The target is putative prefoldin subunit 6 from leotiomyceta.

Target sequence: MEKTQQINNLSEDYQTIQRDLQSTIQSRQQLESQLQENKEIQREFANLANDANIYKMVGPVLLKQEKSEAVVAVDARVEFINNEIKKVEDKIKELSSKSEAIRVQIPA

Starting nanobody, numbered sequentially rather than by an antibody scheme: EVQLVESGGGLVQAGGSLRLSCAASGSPVSTYTMGWYRQAPGKQRVVVASIKPDGSIDYSNSVKGRFTISRDNAKNTVYLQMNSLKPEDTAVYYCWLKLRLGFGYWGQGTQVTVSS

Predicted structure:
Amino acid sequence: MEKTQQINNLSEDYQTIQRDLQSTIQSRQQLESQLQENKEIQREFANLANDANIYKMVGPVLLKQEKSEAVVAVDARVEFINNEIKKVEDKIKELSSKSEAIRVQIPA
Amino acid sequence: EVQLVESGGGLVQAGGSLRLSCAASGSPVSTYTMGWYRQAPGKQRVVVASIKPDGSIDYSNSVKGRFTISRDNAKNTVYLQMNSLKPEDTAVYYCWLKLRLGFGYWGQGTQVTVSS
């Protein structure tokens, strides 16, 4: 009775960690996609003249933005996303370690 | 280096027609979503028409049926055929090229004036 309940509790904990791990991996994939979009705009900006007029689209309206300001903003966004990816990778490592620790407690 | 040069603007009577051209250099027009915006006096720039790399076209409601956007890849040029022009179409028309994340790049614009 008590051993059966402990095994059921460990199995539930394992399943919860597996769901969290899957969700965290999906978050990393979304961040990677955002990172690549920002890197592509960095390359597109490099193909423009330094005095190019860059606009940001808000609905049907374009708002003028200086190239130097747009470059700084995108560079900052790339750095932010990289840092978020590092945090998510650390979380994946943590969840993976917890998952293995629980798994070895469940009888083969 | 990408550059956009608009031409074909001018003065025209209501009901008339004009054809705007946007010559691009530095990159093929077929690889970008491109289009036209206009800015009337005292107003914000607003979308008129767009054409995607796959050839999909969108128009604002105010110009549907009167304006036609097209692309000639061999000349690296995007066109706006404007028919049945109205005084309300008076504006500076800008060729634009869409970059990612909602950014865009503009040419210098061409004036269109429609007299009554």

All structures and binding outcomes here are computer predictions, not measurements.

## Candidate 1

The binder receives asparagine in place of Arg100, alanine in place of Phe103 and tyrosine in place of Gly104, all in CDR3. Arg100 contacts target Glu40, Ile41 and Glu44; Phe103 sits among target Ile41, Phe45, Lys56, Ala70 and Val74; and Gly104 pairs backbone to backbone with target Tyr55. The candidate underperforms the starting design in silico and cannot be placed reliably. Loss of the ring from a largely nonpolar pocket may contribute.

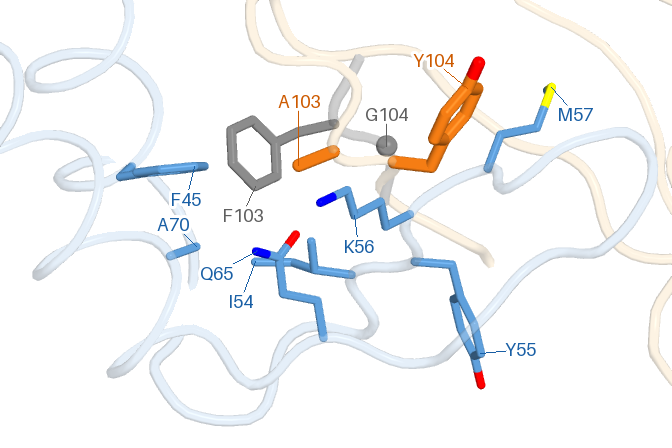
Binder Ala103 and Tyr104 near target Phe45 and Tyr55, with old side chains gray, new ones orange and target residues blue. In every panel, a dashed line is a polar contact in that particular model; the text counts only contacts that most of the models share.

## Candidate 2

This binder has isoleucine in place of Leu101, leucine in place of Gly104 and tryptophan in place of Tyr105. Leu101 lies against target Glu37, Asn38 and Ile41, Gly104 bonds to target Tyr55, and Tyr105 rests on target Leu48. It comes out behind in the prediction, with no dependable geometry to show why.

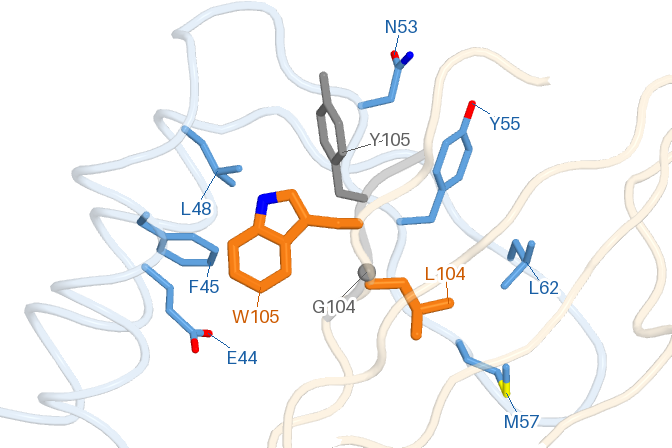
Binder Leu104 and Trp105 near target Leu48 and Tyr55.

## Candidate 3

The binder edits are glutamate in place of Ser27, glutamate in place of Leu101 and histidine in place of Phe103. Ser27 has no lasting contact, while the other two flank target Ile41. In silico the candidate underperforms, and its placement is uncertain. Glu101 may repel target Glu37, and histidine may be too polar for the pocket.

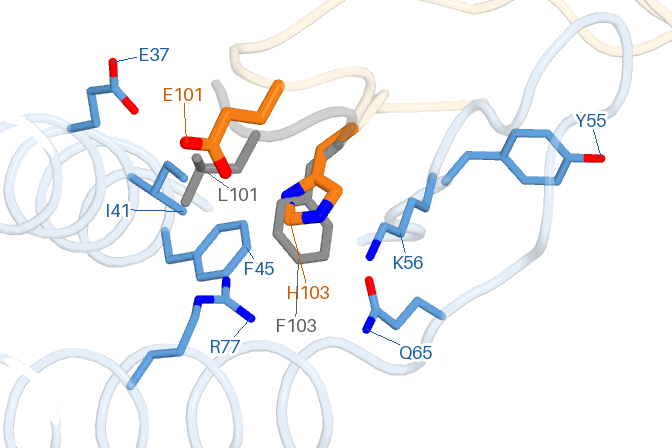
Binder His103 and Glu101 near target Glu37, Ile41 and Phe45.

## Candidate 4

The only edit is lysine in place of binder Arg100, which lies against target Glu40 and Ile41 and bonds through its backbone to Glu44. The candidate comes out ahead in the prediction and becomes the working design. Lys100 loses that bond but keeps the packing and reaches target Glu37. Its slimmer cationic tip may fit this acidic helix better.

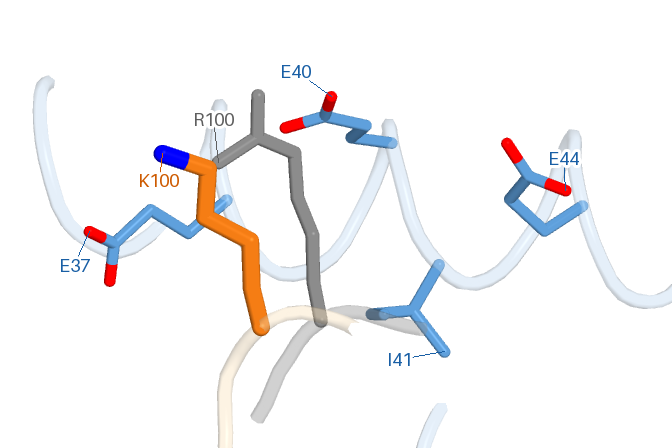
Lysine in place of binder Arg100, beside target Glu37, Glu40, Ile41 and Glu44.

## Candidate 5

The binder takes methionine in place of Leu99, which touches target Ile41 and Glu44, and tryptophan in place of Phe103, the pocket residue. The pair outperforms the working design in silico and is carried forward. Met99 lies against target Glu44 and Phe45. Trp103 keeps target Ile41, Phe45, Lys56 and Val74 and adds Ile54, Gln65, Ala70 and Ala73. The larger ring probably fills the space between helices and strands more completely, although methionine may also help.

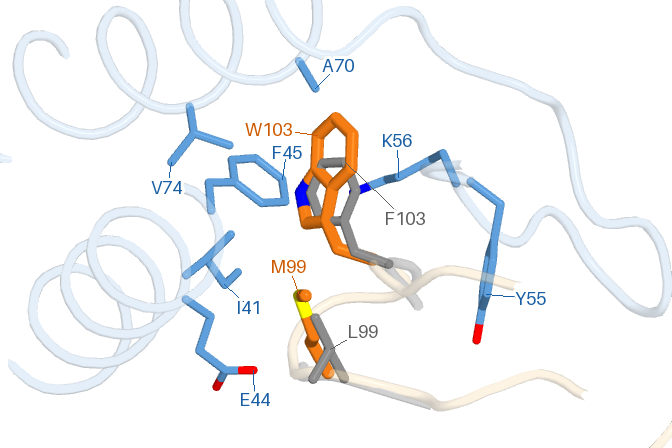
Binder Trp103 and Met99 among target Ile41, Glu44, Phe45 and Val74.

## Candidate 6

This binder carries arginine in place of Leu97, arginine in place of Leu101 and lysine in place of Gly104. The backbones of Leu97 and Gly104 bond to target Tyr55; Leu101 contacts target Glu37, Asn38, Ile41 and Lys56. The prediction puts it behind. Arg97 and Arg101 form salt bridges with target Glu44 and Glu37, respectively, and Lys104 preserves the backbone pairing. Losing position 97's bond and the packing on target Asn38 and Lys64 may outweigh the new charge pairs.

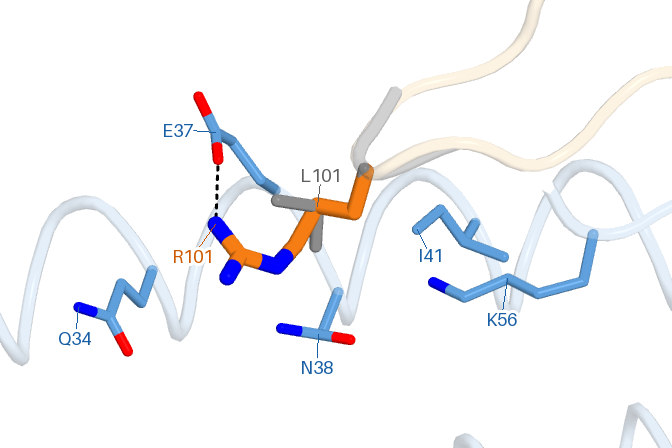
Arginine in place of binder Leu101, near target Glu37, Asn38 and Ile41.

## Candidate 7

The binder has tryptophan in place of Tyr32, a CDR1 residue touching target Glu44, and valine in place of Lys98, whose backbone bonds to target Tyr55. It underperforms in silico. Trp32 hydrogen-bonds to target Glu44, but Val98 only grazes target Tyr55. That change, with lost packing between binder Tyr37 and target Leu62, may offset the gain.

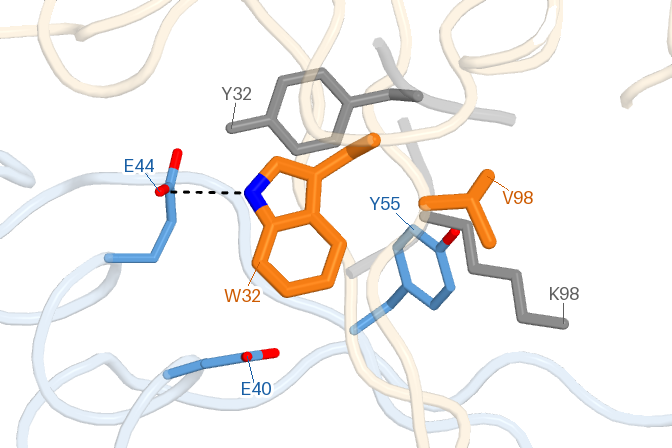
Binder Trp32 and Val98 with target Glu40, Glu44 and Tyr55.

## Candidate 8

The binder edits are isoleucine in place of Lys98, valine in place of Leu101 and tyrosine in place of Trp103. The first two positions make backbone bonds to target Tyr55 and Lys56, respectively, and Trp103 fills the pocket. The candidate comes out far behind in the prediction. No reliable complex emerges, possibly because tyrosine brings a smaller ring and a hydroxyl into nonpolar surroundings.

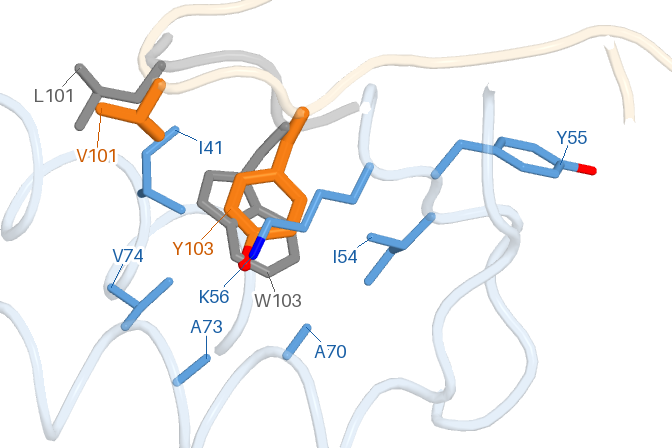
Binder Tyr103 and Val101 near target Ile41, Lys56 and Val74.

## Candidate 9

Here the binder has threonine in place of Leu101, valine in place of Trp103 and tyrosine in place of Gly104. The old residues engage the target's Glu37 region, pocket and Tyr55 backbone, respectively. In silico it underperforms by a wide margin and has no well-defined placement. Valine is probably too small for the pocket, though its effect is not isolated.

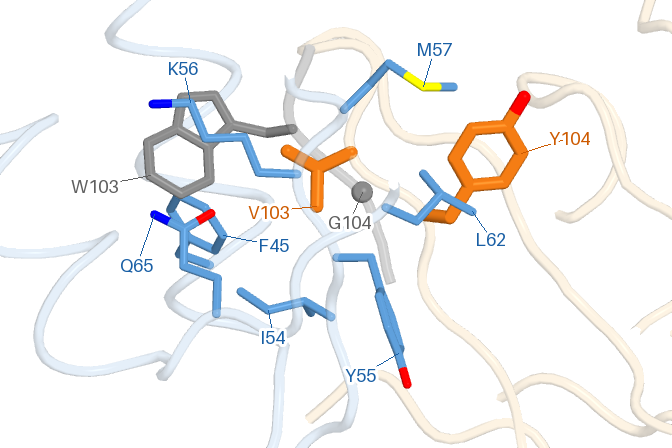
Binder Val103 and Tyr104 near target Phe45, Ile54 and Tyr55.

## Candidate 10

The binder takes alanine in place of Gly102, asparagine in place of Gly104 and serine in place of Tyr105. The glycines pair with the target strand at Met57 and Tyr55, and Tyr105 touches target Leu48. This candidate falls far behind in the prediction, and its contacts cannot be assigned. The glycines may permit a backbone shape or close approach that side chains hinder.

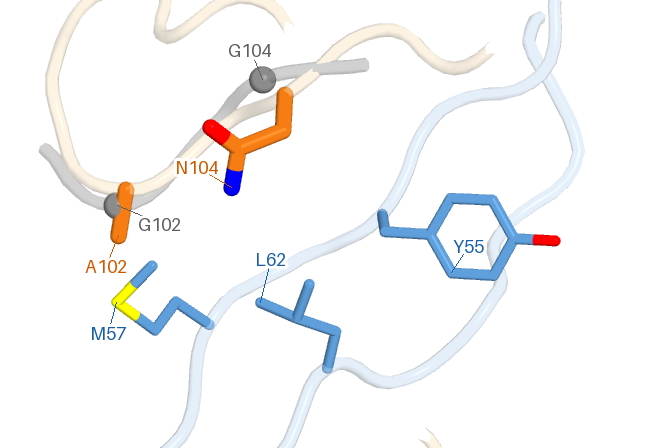
Binder Asn104 and Ala102 beside target Tyr55, Met57 and Leu62.

## Candidate 11

The binder receives phenylalanine in place of Tyr32, asparagine in place of Leu97 and tyrosine in place of Leu101. Tyr32 touches target Glu44, Leu97 bonds to target Tyr55, and Leu101 lies against target Glu37, Asn38 and Ile41. Coming out ahead in the prediction, this becomes the working design. Tyr101 gives up target Ile41 but hydrogen-bonds to Glu37, Phe32 adds target Glu40, and Asn97 keeps the backbone bond. Tyrosine's hydroxyl plausibly suits this polar stretch of helix, but any of the edits could contribute.

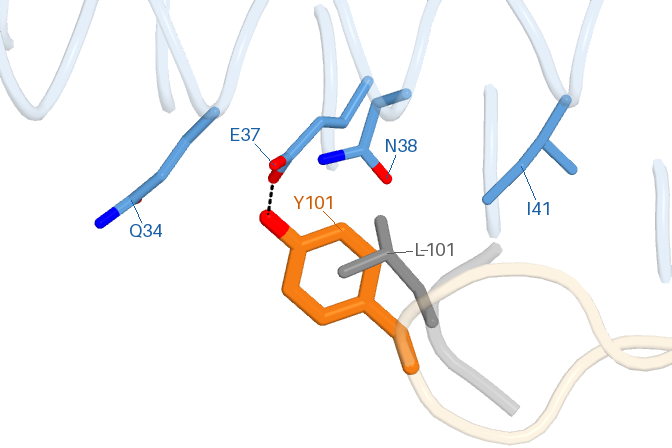
Tyrosine in place of binder Leu101, near target Gln34, Glu37 and Asn38.

## Candidate 12

This binder has isoleucine in place of Pro53, a CDR2 residue without stable contacts, and leucine in place of Lys98, which now only brushes target Tyr55 and Met57. It comes out about level in the prediction and is not kept. Ile53 makes no steady contact and Leu98 grazes target Tyr55, suggesting that neither side chain matters much here.

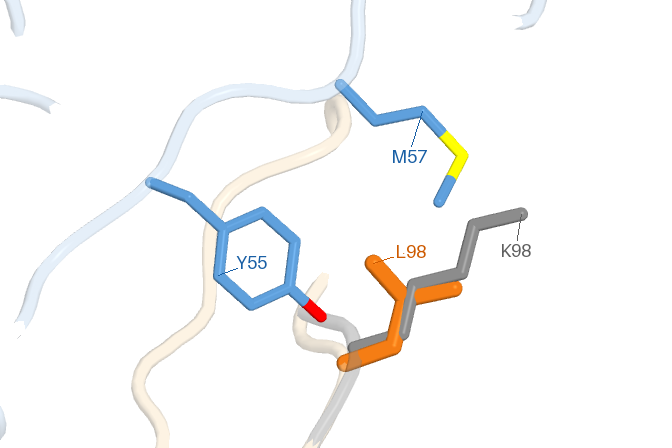
Leucine in place of binder Lys98, near target Tyr55 and Met57.

## Candidate 13

The binder edits are alanine in place of Ser27, methionine in place of Gly102 and serine in place of Gly104. Ser27 by now hydrogen-bonds to target Glu44, and the glycines pair with target Met57 and Tyr55. The candidate greatly underperforms in silico and yields no trustworthy structure. Disturbed strand pairing is a likely cause, perhaps compounded by loss of the Ser27 hydroxyl.

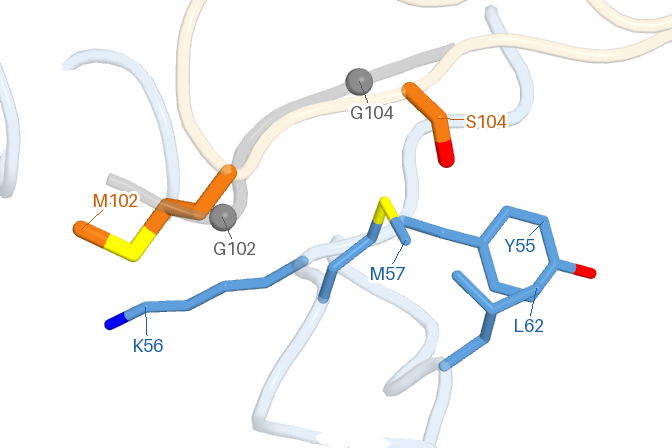
Binder Met102 and Ser104 beside target Tyr55, Lys56 and Met57.

## Candidate 14

The binder carries arginine in place of Thr31, arginine in place of Phe32 and isoleucine in place of Pro53. Thr31 skims target Glu40, Phe32 rests on target Glu40 and Glu44, and Pro53 has no stable partner. The candidate outperforms the working design in silico and replaces it. Arg32 forms a salt bridge with target Glu44, and binder Val2 now touches that glutamate too. Because Arg31 and Ile53 make no steady contact, charge pairing at position 32 is a plausible, though unisolated, explanation.

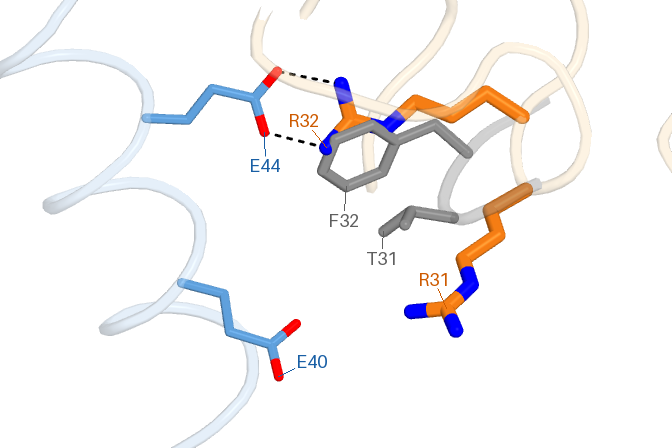
Binder Arg32 and Arg31 with target Glu40 and Glu44.

## Candidate 15

The single edit is phenylalanine in place of binder Trp103, which spans the pocket. The prediction leaves this candidate far behind. Phe103 retains target Phe45, Lys56 and Val74 but loses Ile41, Ile54, Gln65, Ala70 and Ala73. This isolates the value of tryptophan, whose broader surface probably reaches walls that phenylalanine cannot touch all at once.

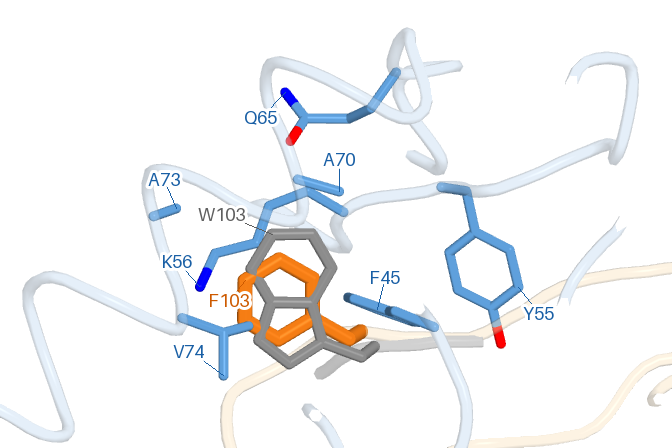
Phenylalanine in place of binder Trp103, among target Phe45, Lys56, Ala70 and Val74.

## Candidate 16

The binder takes serine in place of Lys100, leucine in place of Tyr101 and phenylalanine in place of Trp103. Lys100 now forms a salt bridge with target Glu37, Tyr101 hydrogen-bonds to it, and Trp103 occupies the pocket. In silico the candidate underperforms heavily. Ser100 touches target Glu37 and Ile41, Leu101 only target Asn38, and Phe103 less of the pocket. The smaller ring could explain the drop, and the lost polar bonds may add to it.

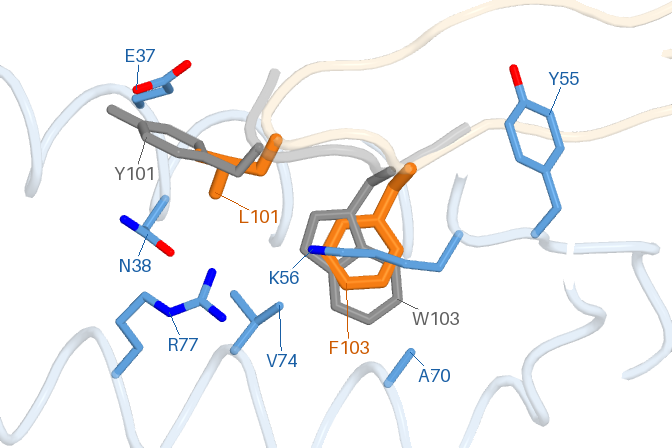
Binder Phe103 and Leu101 near target Glu37, Asn38, Lys56 and Val74.

## Final design and target preferences

The best design is candidate 14, which comes out far ahead of the start in the prediction and has a confidently modelled interface.

Final sequence: EVQLVESGGGLVQAGGSLRLSCAASGSPVSRRTMGWYRQAPGKQRVVVASIKIDGSIDYSNSVKGRFTISRDNAKNTVYLQMNSLKPEDTAVYYCWNKMKYGWGYWGQGTQVTVSS

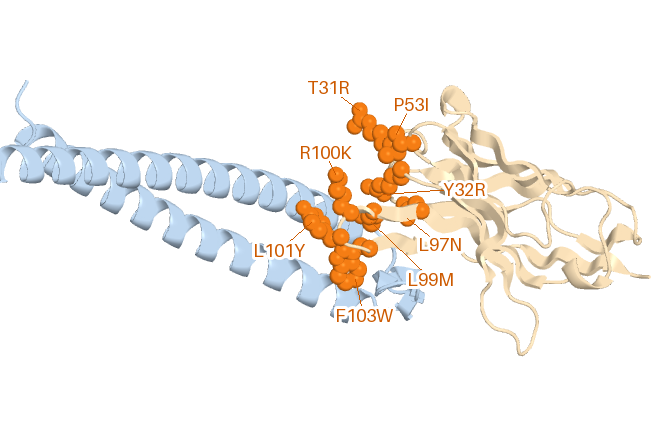
The final complex, with the target pale blue, the binder pale orange and side chains that differ from the start as orange spheres.

The predictions favor a CDR3 that pairs with the target's strand and places tryptophan at position 103, in the pocket around target Phe45 and Val74. Binder Gly102 and Gly104 bond to the target backbone at Met57 and Tyr55, and framework Trp106 extends the pairing to target Asn53. Binder Met99 and Tyr105 supply nonpolar surface against target Ile41, Phe45 and Leu48.

Along the acidic helix, the predictions favor well-placed cations and hydrogen-bond donors: binder Lys100 and Tyr101 at target Glu37, and binder Arg32 at target Glu44. Positive charge alone is not enough, as candidate 6 suggests.

They disfavor smaller residues at position 103 and replacement of its flanking glycines. The glycine evidence is less direct, since those edits always accompany others and Lys104 keeps the modelled backbone bond.